The target is a nucleotidyltransferase family protein from Comamonadaceae.

Target sequence: MHGFAAPTPLDDVDVVYFDSGLVRTTQDAEFESYLRKVMPSLAWEVTNQATVHRWFAEHLGQTVAPLLSLEDGVATWPEVATCVGVFLRPDDSIGVVAPHGVDDLFGLVVRHNPVRADAQTYRERVASKRFAARRPLLTIHPA

Starting binder sequence: MPRFVVALSDEFLDDPDALEFVTLDDGRKIVVIRRPDGYDLVIEPDLTVSRVREPFDPREYRRR

Backbone model:
Amino acid sequence: MHGFAAPTPLDDVDVVYFDSGLVRTTQDAEFESYLRKVMPSLAWEVTNQATVHRWFAEHLGQTVAPLLSLEDGVATWPEVATCVGVFLRPDDSIGVVAPHGVDDLFGLVVRHNPVRADAQTYRERVASKRFAARRPLLTIHPA
Amino acid sequence: MPRFVVALSDEFLDDPDALEFVTLDDGRKIVVIRRPDGYDLVIEPDLTVSRVREPFDPREYRRR
Repeated sequence: MHGFAAPTPLDDVDVVYFDSGLVRTTQDAEFESYLRKVMPSLAWEVTNQATVHRWFAEHLGQTVAPLLSLEDGVATWPEVATCVGVFLRPDDSIGVVAPHGVDDLFGLVVRHNPVRADAQTYRERVASKRFAARRPLLTIHPA
Repeated sequence: MPRFVVALSDEFLDDPDALEFVTLDDGRKIVVIRRPDGYDLVIEPDLTVSRVREPFDPREYRRR
């Protein structure tokens, strides 16, 4: 959901999780409020990947299958290179979620991921983020 | 408590000052993510991640 939304400012921090249990509709906002209390200088956005299909139905009129895991959620994000997330393990090491690997990230390639984002969504993101102007070394593929 | 994951995507695509792509002398590529706490995160192509204190010269990076 937030990975598909309109462009966000640089200081936005998108946090995702997966909770398929009986969750309150306010649960994302409760996590956001906690994070804003702890570190108010960042614009936290928290999204449960287990419920994003409801957003598609409510806001886009699209029926999509529920996601089955956190990794499934990351795999749907609009650009292949952006299907990457990091997390902190209890021993302070950093884990990575990268369901499509990291070849495009390290290759400086912006490429449409068609798993859930359609070509128009991808084109709108490329235009609004101004990737070519901000990062001239990127190779930007058409949808 | 579910696992919380921070999306790397906005930092990669939005801000060249937050992410640096470095080709090492041996041809390996790394991604360096600057953090406000005085540490950088270094991601290698095999998904190994290291936390490195600034100041940090990416060209001298050695995998742990």

Nothing here is measured in the lab: the structures and the verdict on each mutation come from a computer prediction of the interface.

## Step 1: position 10

The mutation D to L at position 10 makes no clear difference to the calculation. The binder has no reliably predicted placement on the target with either residue, so there are no contacts to interpret. The starting sequence remains the working design.

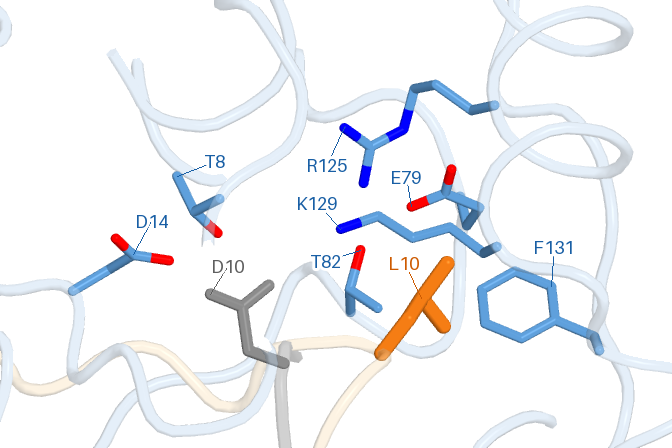
D to L at binder position 10 near target D14, R125, K129 and F131, with the old side chain in gray, the new one in orange and target residues in blue. Each close-up shows one of several predicted models, with close polar atoms joined by dashes; the text follows the consensus of the predictions, so the two can differ.

## Step 2: position 35

The calculation favors R to M at position 35, in the binder's third strand. The binder, previously without a dependable placement, now settles on the target, although M35 itself only grazes target P9. So faint a contact does not explain the gain. M35 enters the working design.

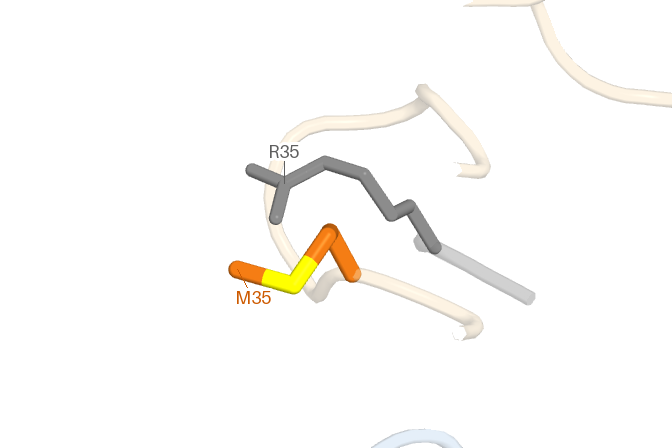
R to M at binder position 35, with no target residue near enough to be drawn.

## Step 3: position 44

E to V at position 44, in the fourth strand, is strongly disfavored. E44 only brushes target F106, yet with valine the binder no longer docks reliably. The glutamate may matter to the binder's own structure, but the contacts leave this open. E44 is retained.

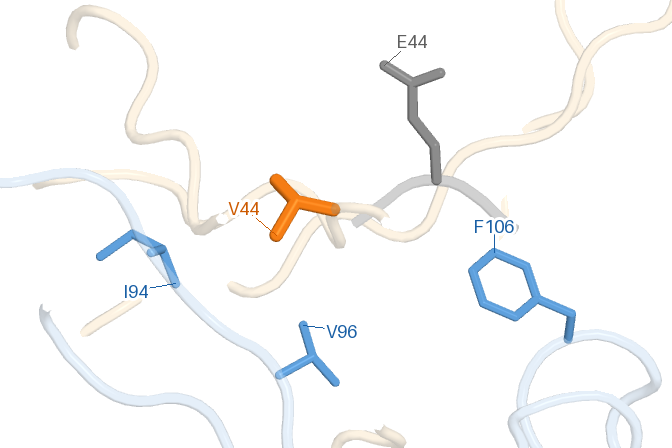
E to V at binder position 44, overlaid on the earlier pose, with target I94, V96 and F106.

## Step 4: position 47

In the fifth strand, L to R at position 47 is strongly favored by the calculation. The leucine rests against target V102, whereas the arginine lies on target V96 and hydrogen bonds to the backbone of target A98. Its long side chain plausibly suits this spot by combining a nonpolar stem with a tip that donates hydrogen bonds. Elsewhere, binder L13 gains packing on target F131, and binder P16 on target R135. R47 is carried forward.

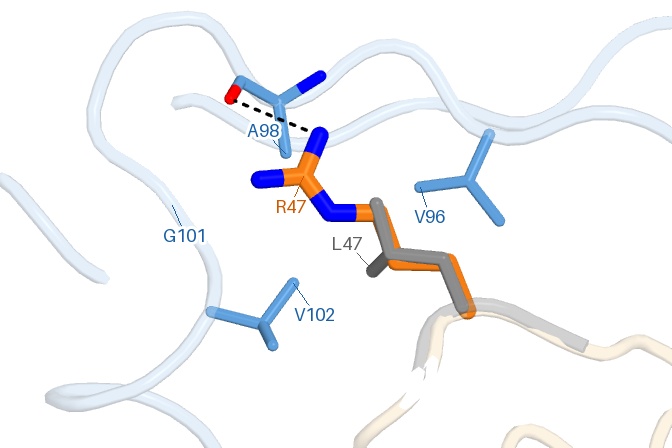
L to R at binder position 47, with target V96, A98, G101 and V102.

## Step 5: positions 11, 37 and 44

Together, E to V at position 11, D to L at position 37 and E to D at position 44 are strongly disfavored. In the first helix, V11 no longer sits by the like-charged target D11 and D12, and only skims target R135. Loop residue L37 packs more closely on target M39, and position 44 still just brushes target F106.

These changes look harmless, but binder D10 loses its salt bridge to target R125 and its packing on F131, while binder L13 loses a backbone hydrogen bond to target R135. A disturbed helix may be responsible, or the replacement of E44, as in step 3. None of the mutations is kept.

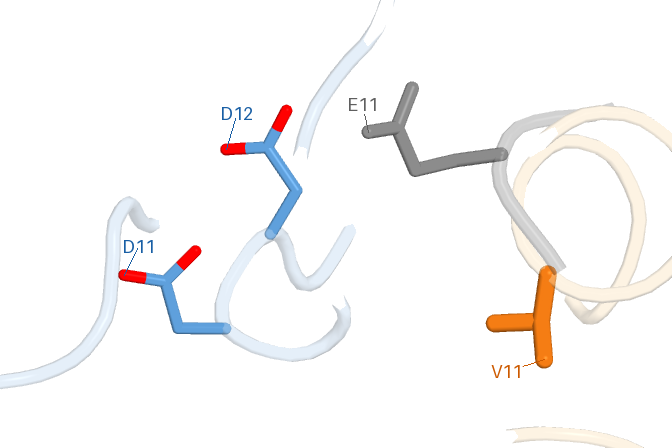
E to V at binder position 11, with target D11 and D12.

## Step 6: positions 17, 21 and 43

The calculation is indifferent to the combination of D to E at position 17, F to Y at position 21 and I to L at position 43. In the second strand, Y21 keeps the phenylalanine's packing on target L105, L108 and R135, adding contact with F106 and a hydrogen bond to the L105 backbone. Binder L43 packs on target F106 as isoleucine does, E17 loses a faint touch on target P9, and V31 loses contact with target L105. The working design is unchanged.

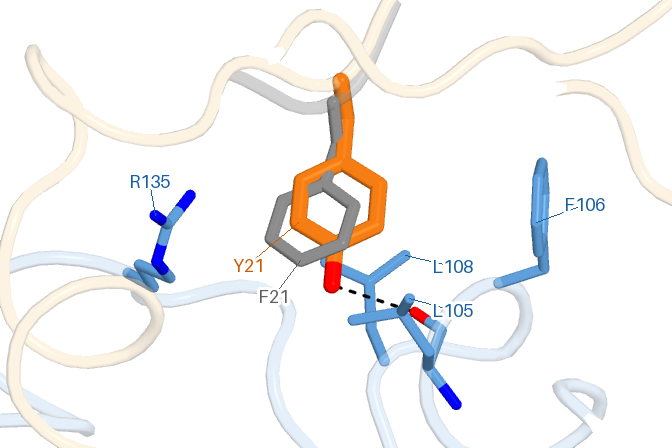
F to Y at binder position 21, with target L105, F106, L108 and R135.

## Step 7: positions 6, 7 and 13

V to T at position 6, A to G at position 7 and L to F at position 13 are jointly neutral. Binder T6 and G7, in the first strand, keep their backbone pairing with target V86 and D14, though glycine gives up the packing on D14 and W77. In the helix, F13 reaches beyond target F131 to A81, T82, L105, V110 and L138. There is evidently room for a ring, but the set brings no net gain and is dropped.

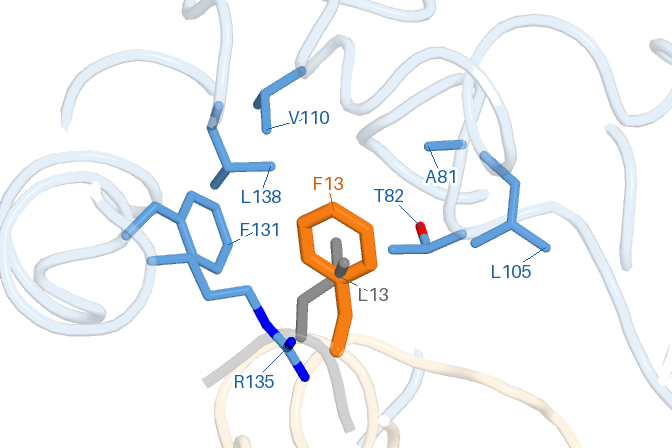
L to F at binder position 13, with target A81, T82, L105, V110, F131, R135 and L138.

## Step 8: positions 3, 4 and 43

No preference emerges for R to Q at position 3, F to L at position 4 and I to L at position 43. Near the binder's N terminus, Q3 stays against target F87 and trades a salt bridge with target E71 for a hydrogen bond to the L88 backbone. Binder L4 covers target V15, Y17 and F31 as phenylalanine does, and L43 again meets target F106. Similar nonpolar coverage probably accounts for the tie. The working design stands.

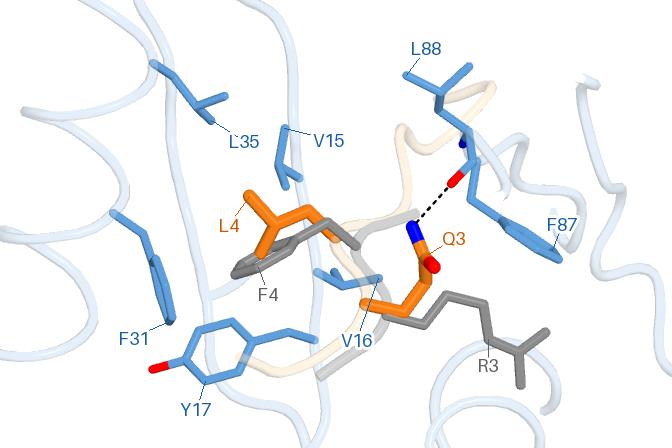
F to L at binder position 4 and R to Q at position 3, with target V15, Y17, F31, F87 and L88.

## Step 9: positions 12, 15 and 17

The calculation disfavors F to W at position 12 combined with D to R at position 15 and D to H at position 17. The larger W12 leaves target L10 for A81, L105 and L138. In the loop after the helix, R15 forms salt bridges with target D11 and D12 but lacks the aspartate's backbone hydrogen bond to target R135. Binder H17 pairs with the backbone of target T8, and V31 loses target L105. The new contacts apparently fail to repay the rearrangement, though no single mutation can be blamed. All are discarded.

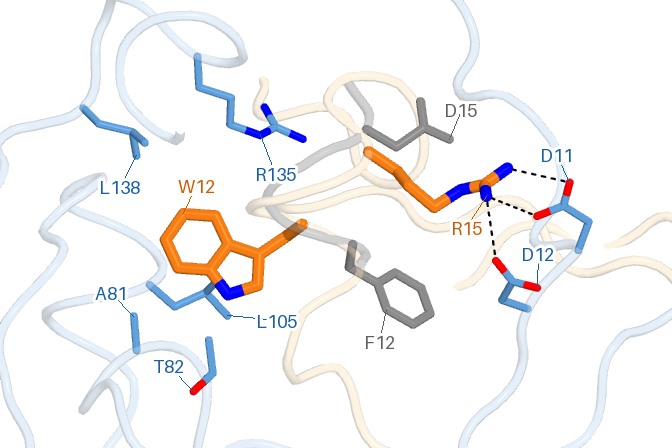
F to W at binder position 12 and D to R at position 15, with target D11, D12, A81, L105, R135 and L138.

## Step 10: position 7

A to P at position 7 is neither favored nor disfavored. Proline has no amide hydrogen to donate, and the backbone hydrogen bond to target D14 disappears. Its ring still packs on target D14 and W77, which may compensate. The working design keeps A7.

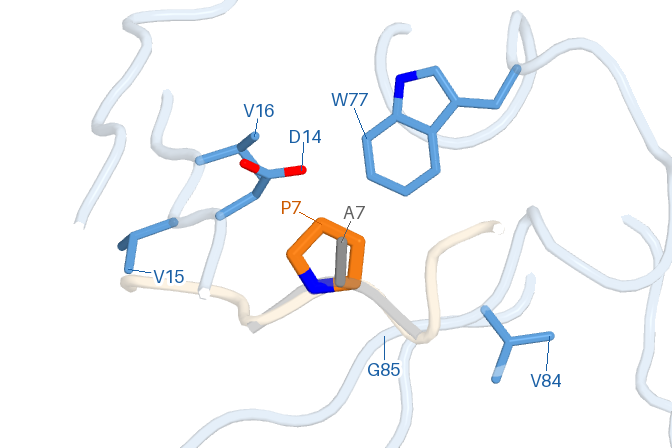
A to P at binder position 7, with target D14, V16 and W77.

## Step 11: positions 19, 30 and 31

L to M at position 19, I to L at position 30 and V to I at position 31 are favored as a group. These strand residues keep their partners: M19 hydrogen bonds through its backbone to target R135, L30 grazes target F106, and I31 packs on target L105 and F106. New salt bridges join binder E11 to target K129 and binder D15 to target R134. Subtle repacking may seat the helix and its following loop better against this basic region, but the credit cannot be divided. All three join the working design.

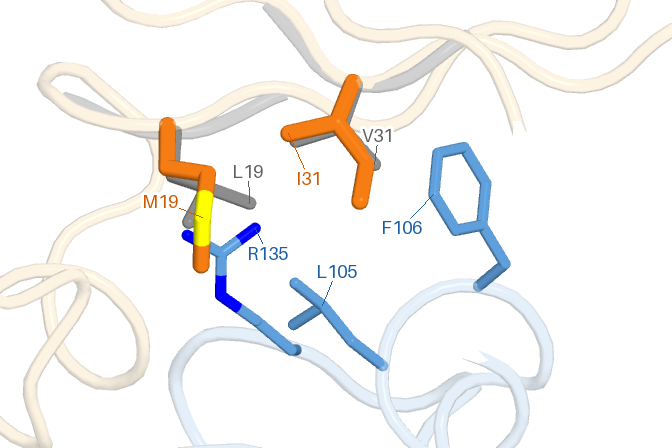
V to I at binder position 31 and L to M at position 19, with target L105, F106 and R135.

## Step 12: position 8

The calculation strongly disfavors L to Q at position 8, just past the first strand. The leucine packs on target V84 and pairs with its backbone; glutamine loses both interactions and turns to target L10. Binder S9 takes up hydrogen bonds to the backbone of target T82 and V84, while binder D10 loses target K129 and F131. A nonpolar side chain here probably anchors the junction between strand and helix. L8 stays.

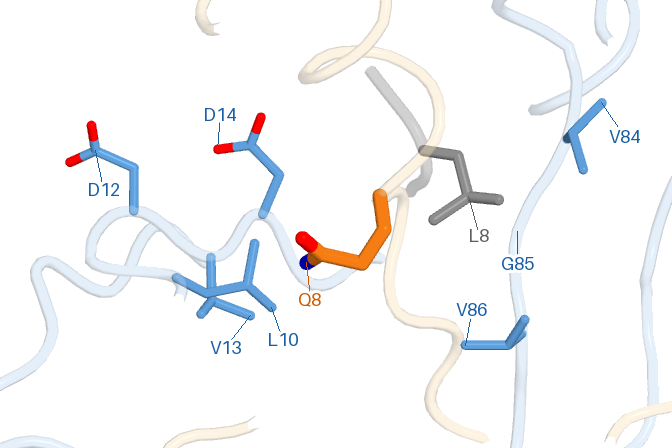
L to Q at binder position 8, with target L10, V13, V84 and V86.

## Step 13: position 7

Applied to the updated working design, A to P at position 7 is again neutral. The backbone bond to target D14 is lost, while packing extends from target W77 to D14 and V16. This particular hydrogen bond seems replaceable, but proline offers no advantage and is not adopted.

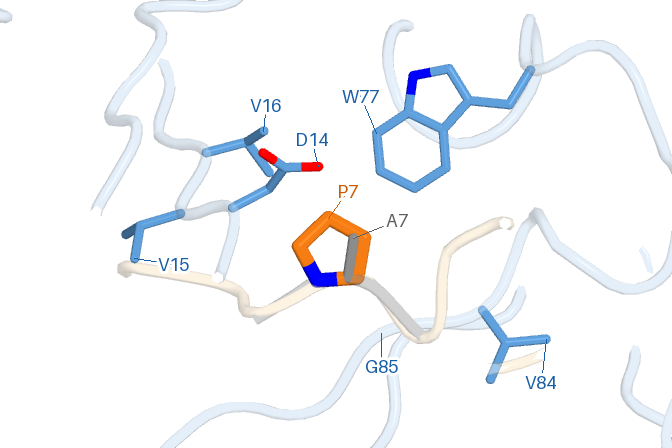
A to P at binder position 7, with target D14, V16 and W77.

## Step 14: position 11

E to A at position 11 leaves the assessment about level. Alanine removes both a salt bridge with target K129 and a like-charge encounter with target D12, effects that may cancel, and its backbone hydrogen bonds to target R135. Binder D10 also loses its salt bridges to target R125 and K129, suggesting that these are dispensable. E11 remains.

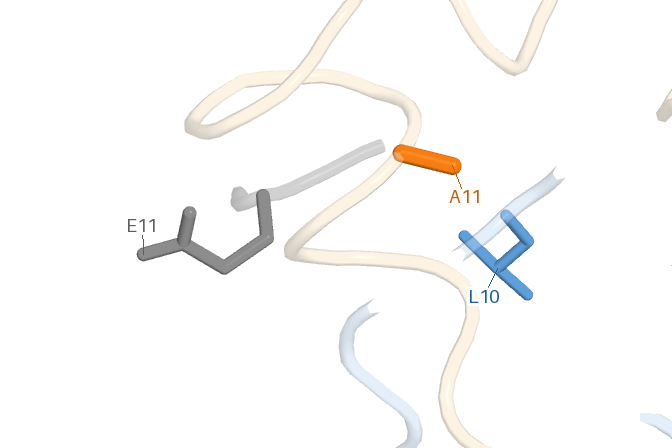
E to A at binder position 11, with the old binder overlaid on the new pose and target L10 drawn.

## Step 15: position 29

The calculation does not distinguish K to Q at position 29 from the working design. Either side chain on this third-strand site only skims target F106, so the charge appears to matter little. K29 is kept.

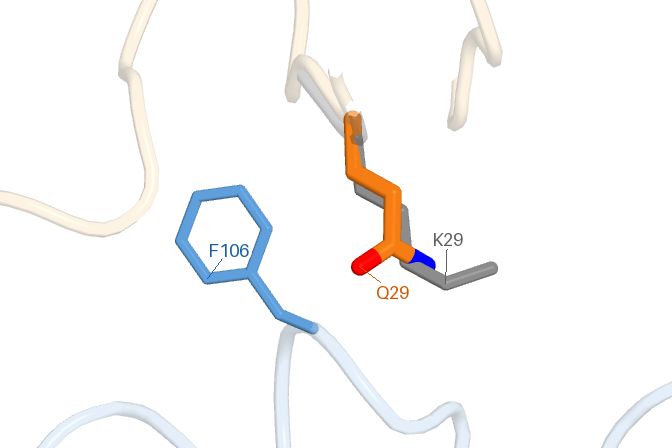
K to Q at binder position 29, with target F106.

## Step 16: position 40

D to E at position 40, in the fourth strand, has no appreciable effect. Neither acid makes a lasting contact with the target. Binder R51 gains a salt bridge to target D92, without evident benefit, and D40 stays.

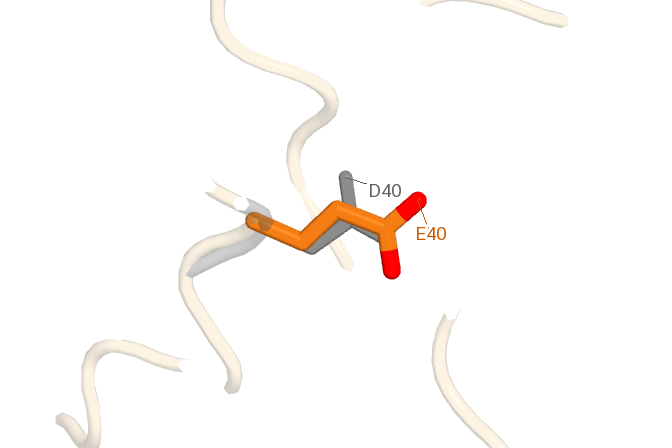
D to E at binder position 40, with no target residue close enough to be shown.

## Step 17: position 9

For S to H at position 9, just before the helix, the result is a tie. Serine lightly touches target D14 and T82, whereas histidine hydrogen bonds to the former and packs on the latter. Binder D10 meanwhile loses its salt bridges to target R125 and K129. The working design retains S9.

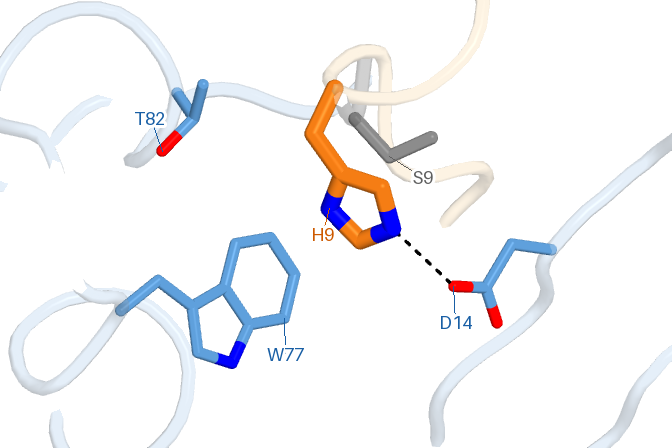
S to H at binder position 9, with target D14, W77 and T82.

## Step 18: positions 18, 30 and 45

A to Q at position 18, L to I at position 30 and P to V at position 45 are strongly disfavored in combination. Binder Q18 abandons the alanine's packing on target L10, I30 still grazes target F106, and V45 contacts target V102 as well as F106. The binder shifts on the target, with its D10 losing target F131 and its E11 losing target K129. The small alanine or rigid proline may help shape its loop, but neither is tested alone. The set is rejected.

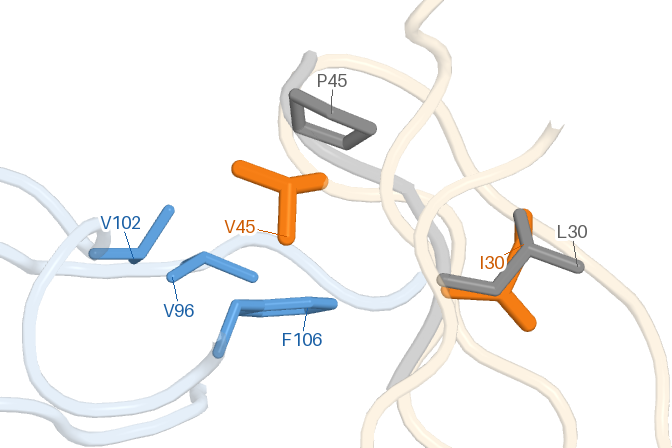
P to V at binder position 45 and L to I at position 30, with the old binder overlaid on the new pose and target V96, V102 and F106 drawn.

## Step 19: position 6

V to I at position 6 is neutral in the calculation. Both residues pair with target V86 through the backbone, as threonine does in step 7. Strand pairing seems to matter more here than the choice among these branched side chains, and V6 is retained.

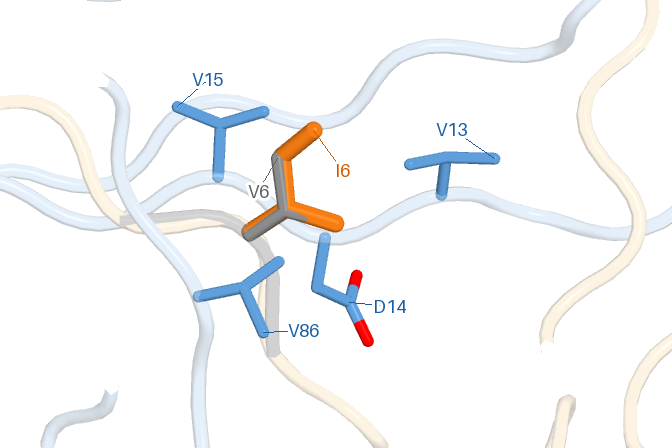
V to I at binder position 6, with target V13, V15 and V86.

## What the predictions favor

The best design is the working design from step 11, carrying M19, L30, I31, M35 and R47. It is strongly favored over the start, and its interface is predicted with confidence.

Final binder sequence: MPRFVVALSDEFLDDPDAMEFVTLDDGRKLIVIRMPDGYDLVIEPDRTVSRVREPFDPREYRRR

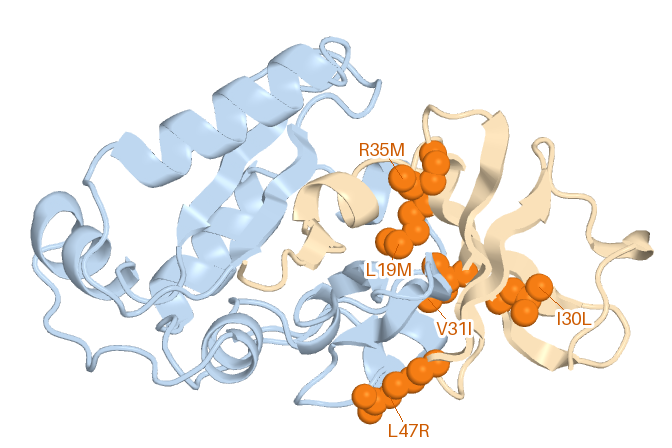
The final complex, with the target in pale blue, the binder in pale orange and side chains that differ from the start as orange spheres.

The modelled interface centers on binder positions 5 to 8, which pair backbone to backbone with target V16, V86, D14 and V84, respectively. The predictions favor nonpolar leucine over glutamine at position 8, against target V84. They tolerate several branched residues at position 6, small residues or proline at position 7, and either phenylalanine or leucine at position 4, over target V15, Y17 and F31.

Binder positions 21, 31, 43 and 45 cover the target's L105 and F106 patch with aromatic or aliphatic side chains. At position 47, arginine is strongly favored over leucine, probably because it can both lie on target V96 and reach the neighboring backbone. Methionine is favored over arginine at position 35, for reasons the contacts do not reveal.

The binder's first helix and following loop place nonpolar F12 and L13 on target L10 and F131, and offer backbone hydrogen bonds to target R135. The binder's acidic residues complement target R125, K129 and R134, although the salt bridges from positions 10 and 11 can be lost without a predicted penalty.

The predictions argue against glutamine at position 8 and valine at position 44. They also counsel caution with grouped changes at positions 11, 37 and 44, at 12, 15 and 17, or at 18, 30 and 45, where the individual causes are unresolved. Additional contacts alone often bring no gain in predicted binding.